# Designing a nanobody against a STAS/SEC14 domain-containing protein

Our target is a bacterial STAS/SEC14 domain-containing protein: MTTVRVETEISFDKLLKAVEQLSQNDLEQLMNQVLALQARHKAPSLPKDESDLMLKISQGLPSETRKRLGKLVARRQEEKLTPEEHQELLRLTDLLEKSDAERMKHISELARIRGVSIEVLMEELGISQCAHA

Our starting nanobody, numbered sequentially along its chain: QVQLQESGGGLVQAGGSLRLSCAASGNISSIKPMGWYRQAPGKEREFVAAITRSGSTDYADSVKGRFTISRDNAKNTVYLQMNSLKPEDTAVYYCASGSLDYWGQGTQVTVSS

Co-folded model of the target and the binder:
Amino acid sequence: MTTVRVETEISFDKLLKAVEQLSQNDLEQLMNQVLALQARHKAPSLPKDESDLMLKISQGLPSETRKRLGKLVARRQEEKLTPEEHQELLRLTDLLEKSDAERMKHISELARIRGVSIEVLMEELGISQCAHA
Amino acid sequence: QVQLQESGGGLVQAGGSLRLSCAASGNISSIKPMGWYRQAPGKEREFVAAITRSGSTDYADSVKGRFTISRDNAKNTVYLQMNSLKPEDTAVYYCASGSLDYWGQGTQVTVSS
Repeated sequence: MTTVRVETEISFDKLLKAVEQLSQNDLEQLMNQVLALQARHKAPSLPKDESDLMLKISQGLPSETRKRLGKLVARRQEEKLTPEEHQELLRLTDLLEKSDAERMKHISELARIRGVSIEVLMEELGISQCAHA
Repeated sequence: QVQLQESGGGLVQAGGSLRLSCAASGNISSIKPMGWYRQAPGKEREFVAAITRSGSTDYADSVKGRFTISRDNAKNTVYLQMNSLKPEDTAVYYCASGSLDYWGQGTQVTVSS
């Protein structure tokens, strides 16, 4: 392996000298992005109740539970499911659907707090409705 | 694709009852939990109730004890029994899939004093 990644520190003075080498158009583009970055740094922090809702909306079943559910589904398709595994599959499927149903409620609550429609909130959070279809 | 069709809305006096239905058709294997939302004039849609295929339910605090969501999986239909109706329950009621990708067109519920 002959390639390495090197993280380097650059002083502000060196950054300014690099900026001086930019074309007029690149300098204008950099100015616009710096202004946007400055505006984002001044954005207010999220209230605690909004942060709690964001966490609840992003949470799904634990990864081990999803793996177990996947194995049980595969075993059902292979007709190898024991009676005990059948009961476990029903229980885990119900847990997944309960989690999804709670997310419907939390999305509505967050949309109300932000004063936006559910559709707009889902776009802001990156939750695709049918974009991948 | 999934289609959702609400029915059962109407005008009712305060204290009365209505039963809404939401029939689902199309690729219904993609709609596992289903629910009801409502939108009062000048307000955003708000959650009312949701139900899983196994019958587990959740409700908005404002409707607990008065509304009951149920489903008939053989008919792919979800119901909302609304009892002890109040004027503030006046809204267009929408059926929705759990992904919130599919919505019905809505049914008007008007509760007069």

Every structure and binding outcome here comes from a prediction model, not from measurement.

## 1. L100F

We begin in the binder's CDR3, where L100 rests against the target's M104, I107 and M122. L100F is predicted to leave binding essentially unchanged. Phenylalanine keeps those partners and reaches I118, while the binder's Y37 loses its hold on that same residue, so the changes may cancel. The starting design remains the running best.

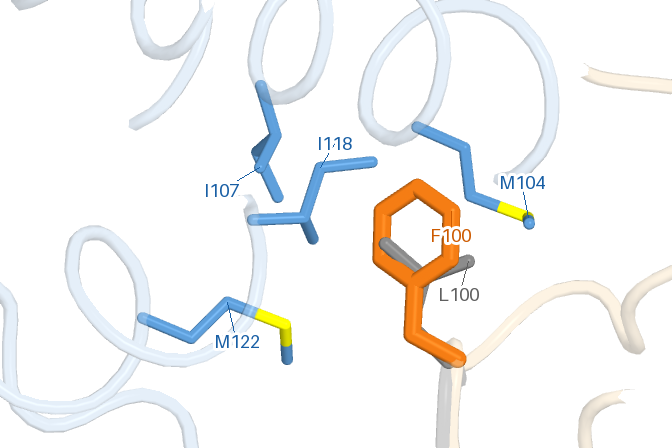
L100F beside target M104, I107, I118 and M122, with the old side chain gray, the new one orange and target residues blue. The close-ups each come from a single predicted structure, whose polar contacts are dashed; a bond that most other predictions lack is treated as absent in the text.

## 2. G35D

G35, in CDR1, just grazes the target's M104. G35D is a large predicted loss for binding. The model cannot place this binder reliably. Glycine has no side chain, so we can infer that there is little room here, especially for a charge beside a greasy methionine.

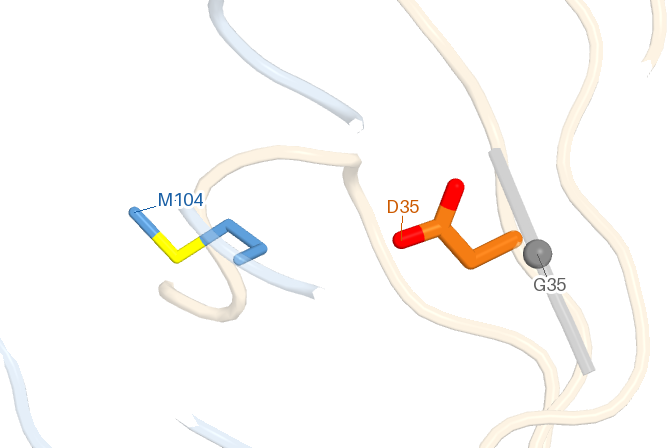
G35D with target M104.

## 3. K32Y

Also in CDR1, K32 lies against the target's E97. Relative to the running best, K32Y makes the predicted interaction stronger. Tyrosine meets the same glutamate, and the binder's P33 now leans on the target's M104. The neighbor may be better seated, though the contacts offer no firm explanation. We carry K32Y forward.

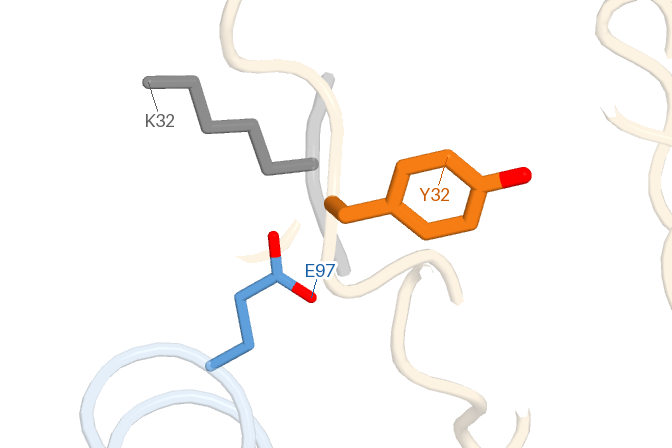
K32Y with target E97.

## 4. P33L

P33 now nestles against E97, D100, A101 and M104 on a target helix. With P33L, the model suggests, the binder may well bind far less avidly. Leucine retains only D100 and A101. Proline's compact, rigid ring probably fits this surface and shapes CDR1 in a way leucine cannot.

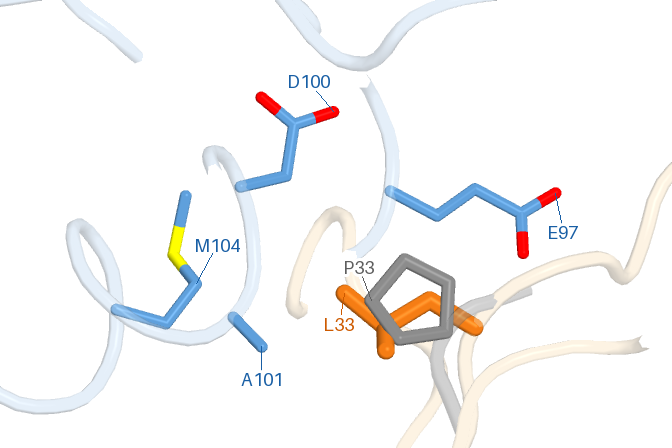
P33L with target E97, D100, A101 and M104.

## 5. Y102W

The binder's Y102, in CDR3, has no lasting contact with the target. Y102W leaves predicted binding about where it was. Tryptophan finds no regular partner either, so its larger ring presumably has nothing to cover. We keep tyrosine.

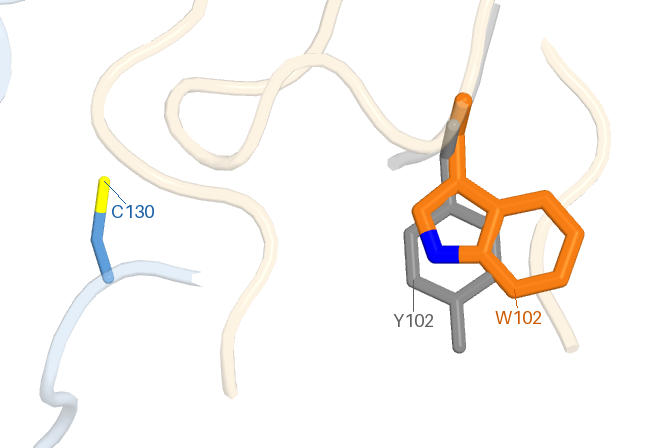
Y102W with target C130.

## 6. G35K+A50G+R53Y

Here G35 skims the target's M104, and A50, in CDR2, skims A101 and M104. Nearby, R53 holds the target's E97 through a salt bridge and a backbone hydrogen bond. G35K+A50G+R53Y is a severe loss for modelled binding, and no trustworthy complex emerges. Crowding at position 35 would fit the G35D result, but tyrosine also cannot form a salt bridge, and we cannot separate the replacements.

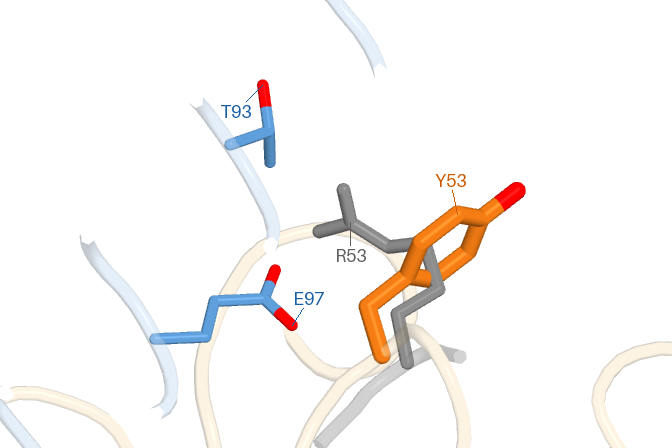
R53Y with target T93 and E97, the variant overlaid on the earlier design's pose.

## 7. L100F

We return to L100F, now with Y32 in place, and L100 still touching the target's M104, I107 and M122. Relative to the running best, the predicted interaction is neither stronger nor weaker. The ring picks up I118 but gives up M122, which looks like an even trade of hydrophobic partners. Leucine stays.

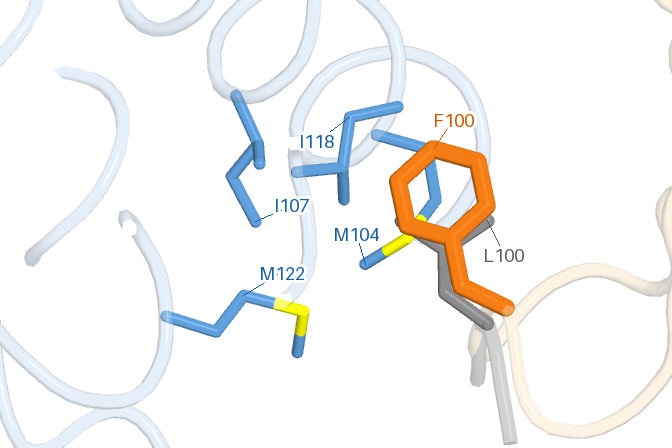
L100F with target M104, I107, I118 and M122.

## 8. S56R+D101L+Y102T

S56, in CDR2, touches the target's K98. In CDR3, D101 brushes the target's S128, Q129 and C130, while Y102 has no regular partner. With S56R+D101L+Y102T, the binder may well bind just as before, according to the model.

R56 forms a salt bridge with the target's D94, but also brings positive charge close to K98. L101 meets the target's M122, S128 and A131, and T102 stays unengaged. Attraction and repulsion may offset each other, and we keep none of these replacements.

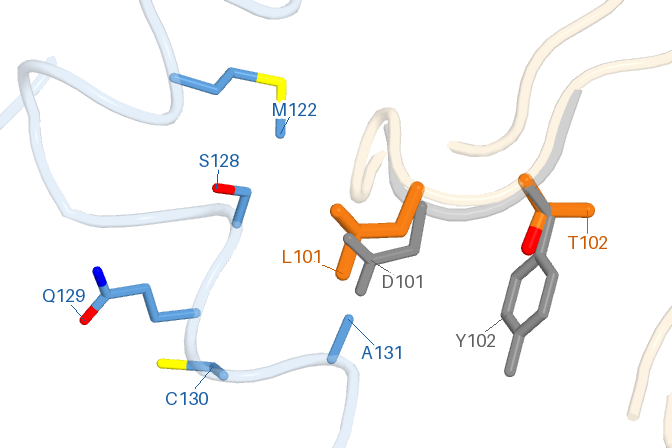
D101L+Y102T with target M122, S128, Q129, C130 and A131.

## 9. P33G

Back in CDR1, P33 sits against the target's E97, D100, A101 and M104. P33G sharply weakens predicted binding, leaving no dependable docking arrangement. Glycine removes the ring and frees the backbone. Since both a larger and a smaller residue fare badly, proline's particular shape is probably what counts.

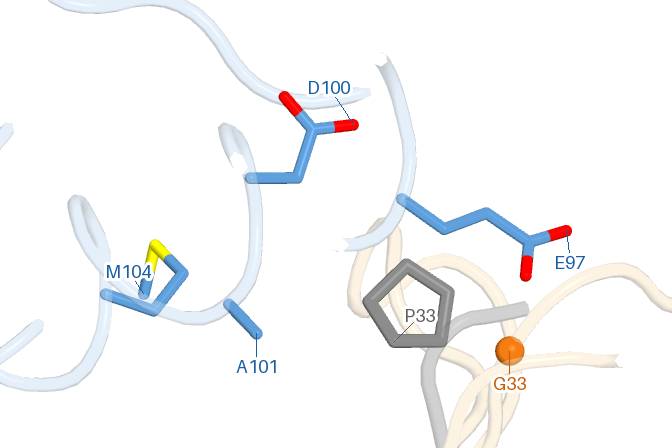
P33G with target E97, D100, A101 and M104.

## 10. Y102K

Next we put a charge at the binder's Y102, which makes no consistent target contact. Y102K is binding-neutral in the prediction. Lysine is just as unattached, suggesting that this position lies outside the working interface. The running best stands.

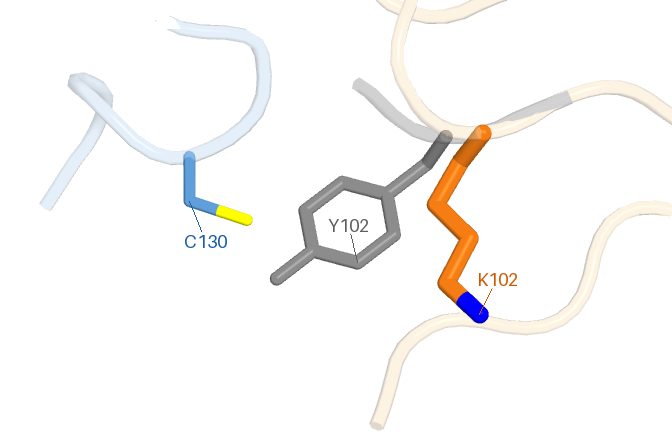
Y102K with target C130.

## 11. S99F

S99, in CDR3, makes only glancing contact with the target's M122 and S128. Relative to the running best, S99F makes the computed interaction stronger.

Phenylalanine settles against the target's D100, R103, M104, I107 and M122. The binder's framework also adjusts, with E44 making a backbone hydrogen bond to the target's R112. The ring likely covers hydrophobic surface that a small, polar serine leaves bare. S99F joins K32Y in the running best.

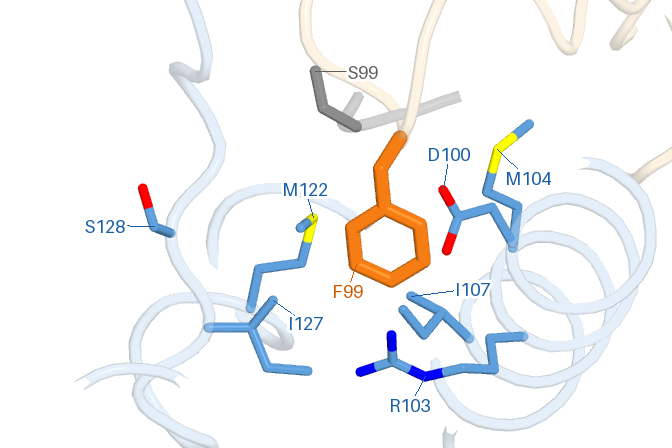
S99F with target D100, R103, M104, I107, M122, I127 and S128.

## 12. S54L

In CDR2, S54 hydrogen-bonds to the target's D94. With S54L, the binder is expected to bind about as avidly as before. Leucine cannot make that side-chain bond, but it lies against the target's L90 and D94. Nonpolar contact may make up the difference. We keep serine.

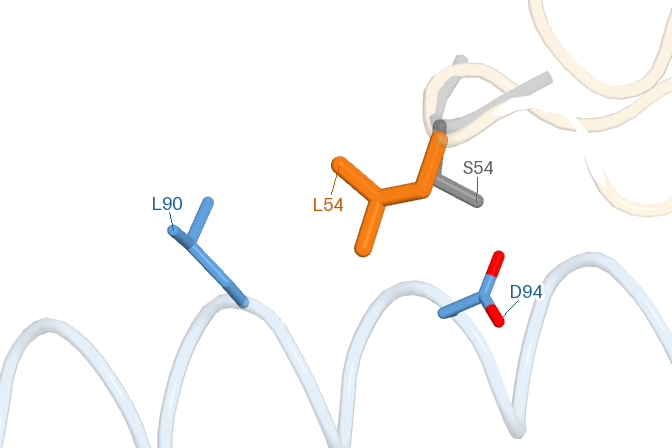
S54L with target L90 and D94.

## 13. L100R

The binder's L100 still occupies the patch formed by the target's M104, I107 and M122. L100R weakens predicted binding. Arginine makes no sustained contact with the target. Leucine and phenylalanine both suit this spot, so the likely trouble is that a charged group prefers water to a hydrophobic surface.

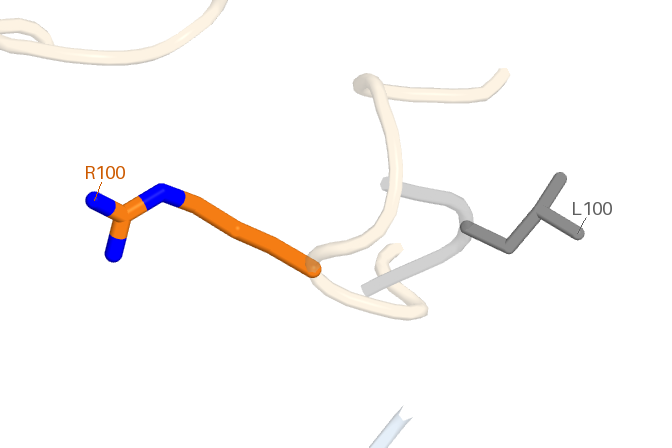
L100R, with the old binder overlaid on the new pose and no target residue near enough to draw.

## 14. F99L

The binder's F99 spans the target's D100, R103, M104, I107 and M122. F99L is a loss for binding, as modelled. Leucine keeps D100 and R103 but lets go of the hydrophobic partners. Being greasy is apparently not enough, and this position seems to need the ring's reach. F99 stays.

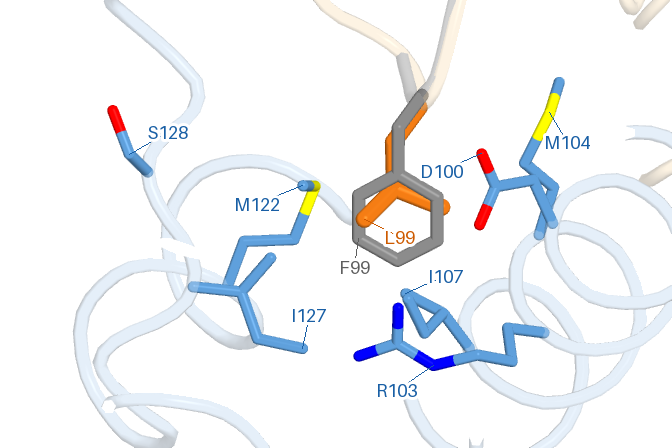
F99L with target D100, R103, M104, I107, M122, I127 and S128.

## 15. D58I+L100F+D101Q

D58, in CDR2, forms a salt bridge with the target's K105. In CDR3, L100 contacts the target's M104, I107 and M122, and D101 touches C130. Relative to the running best, D58I+L100F+D101Q makes the predicted interaction stronger.

I58 trades the salt bridge for contact with the target's A101 and E102. F100 adds I118 to leucine's partners, and Q101 merely brushes H132. New hydrogen bonds link the binder's S56 to the target's D94, and the backbones of its R45 and Y59 to S108 and K105, respectively.

Broader nonpolar contact may help, as may shedding negative charge near an acidic helix. L100F alone was neutral in earlier backgrounds, and we cannot credit any single replacement. We carry all three forward.

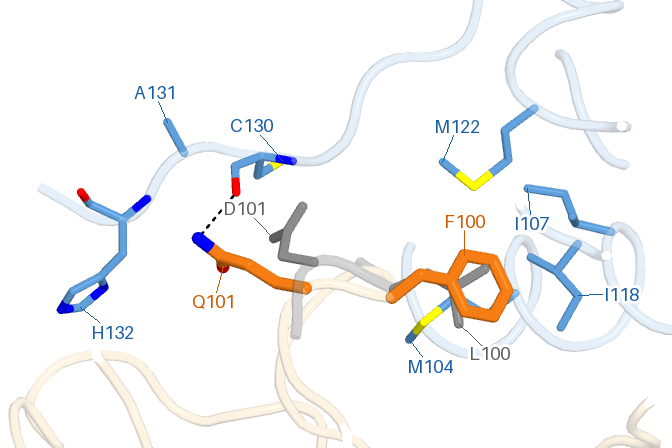
L100F+D101Q with target M104, I107, I118, M122, C130, A131 and H132.

## 16. P33A+F99L+Q101E

P33 covers the target's E97, D100, A101 and M104. F99 reaches the target's D100, R103, M104, I107, M122 and I127, while Q101 grazes H132. With P33A+F99L+Q101E, the binder may well bind much less avidly, the model indicates.

A33 only skims the target's E97, L99 retains just M104, and E101 meets Q129. The thinner contacts at positions 33 and 99 agree with earlier designs, though we cannot apportion the loss. We keep the running best.

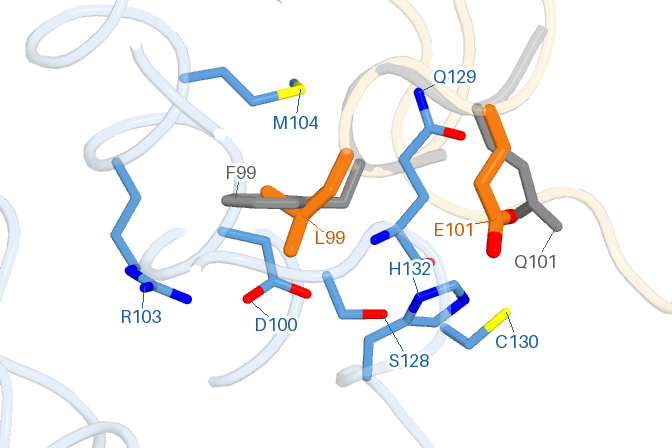
F99L+Q101E with target D100, R103, M104, S128, Q129, C130 and H132.

## 17. Y32N

In CDR1, Y32 rests against the target's E97. Y32N leaves predicted binding effectively unchanged. Asparagine touches the same glutamate, so an aromatic ring seems unnecessary in this background. The earlier gain may owe more to removing lysine, although the contacts do not show why. We retain tyrosine.

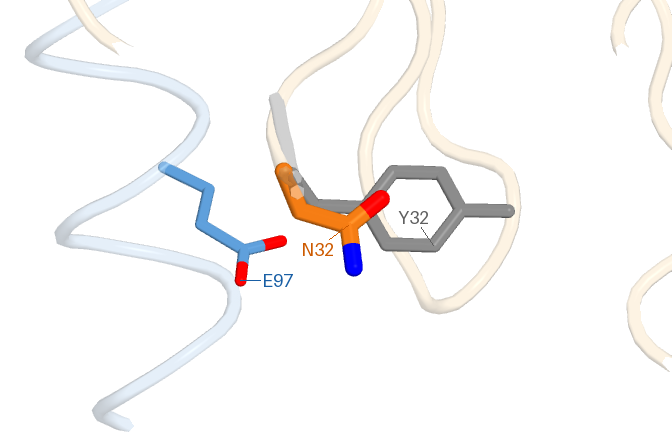
Y32N with target E97.

## What this target wants from a binder

Our best design overall is design 15, carrying K32Y+D58I+S99F+L100F+D101Q. Its predicted binding is far better than at the start, and the model is confident in its interface.

Its sequence is: QVQLQESGGGLVQAGGSLRLSCAASGNISSIYPMGWYRQAPGKEREFVAAITRSGSTIYADSVKGRFTISRDNAKNTVYLQMNSLKPEDTAVYYCASGFFQYWGQGTQVTVSS

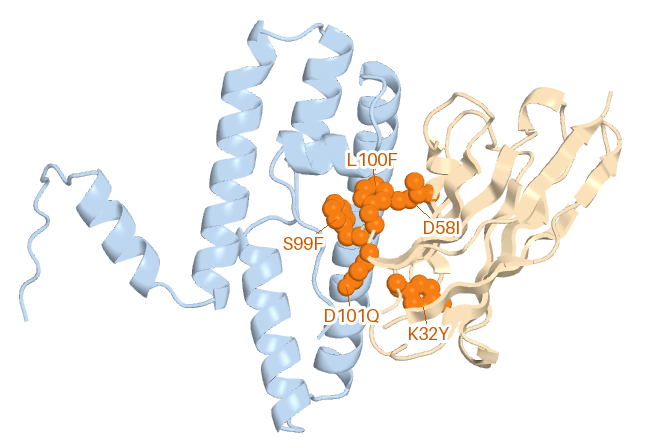
The final complex, with the target pale blue, the binder pale orange and side chains that differ from the start as orange spheres.

The predictions favor hydrophobic CDR3 side chains over the target's M104, I107, I118 and M122. Binder position 99 does best with phenylalanine, while position 100 accepts leucine or phenylalanine. In CDR1, they favor proline at 33, glycine at 35, and tyrosine or asparagine at 32.

The binder's CDR2 supplies hydrogen bonds, from T52, S54 and S56 to the target's D94 and from the R53 backbone to E97, although leucine is tolerated at 54. Isoleucine at 58 and glutamine at 101 are supported only as part of their combination. The binder's framework residues E44, R45 and F47, none of them varied, add backbone bonds to the target's R112 and S108. Binder position 102 appears permissive.

Finally, the predictions argue against replacing the binder's P33, shrinking F99, or putting a charged side chain at its position 35 or 100.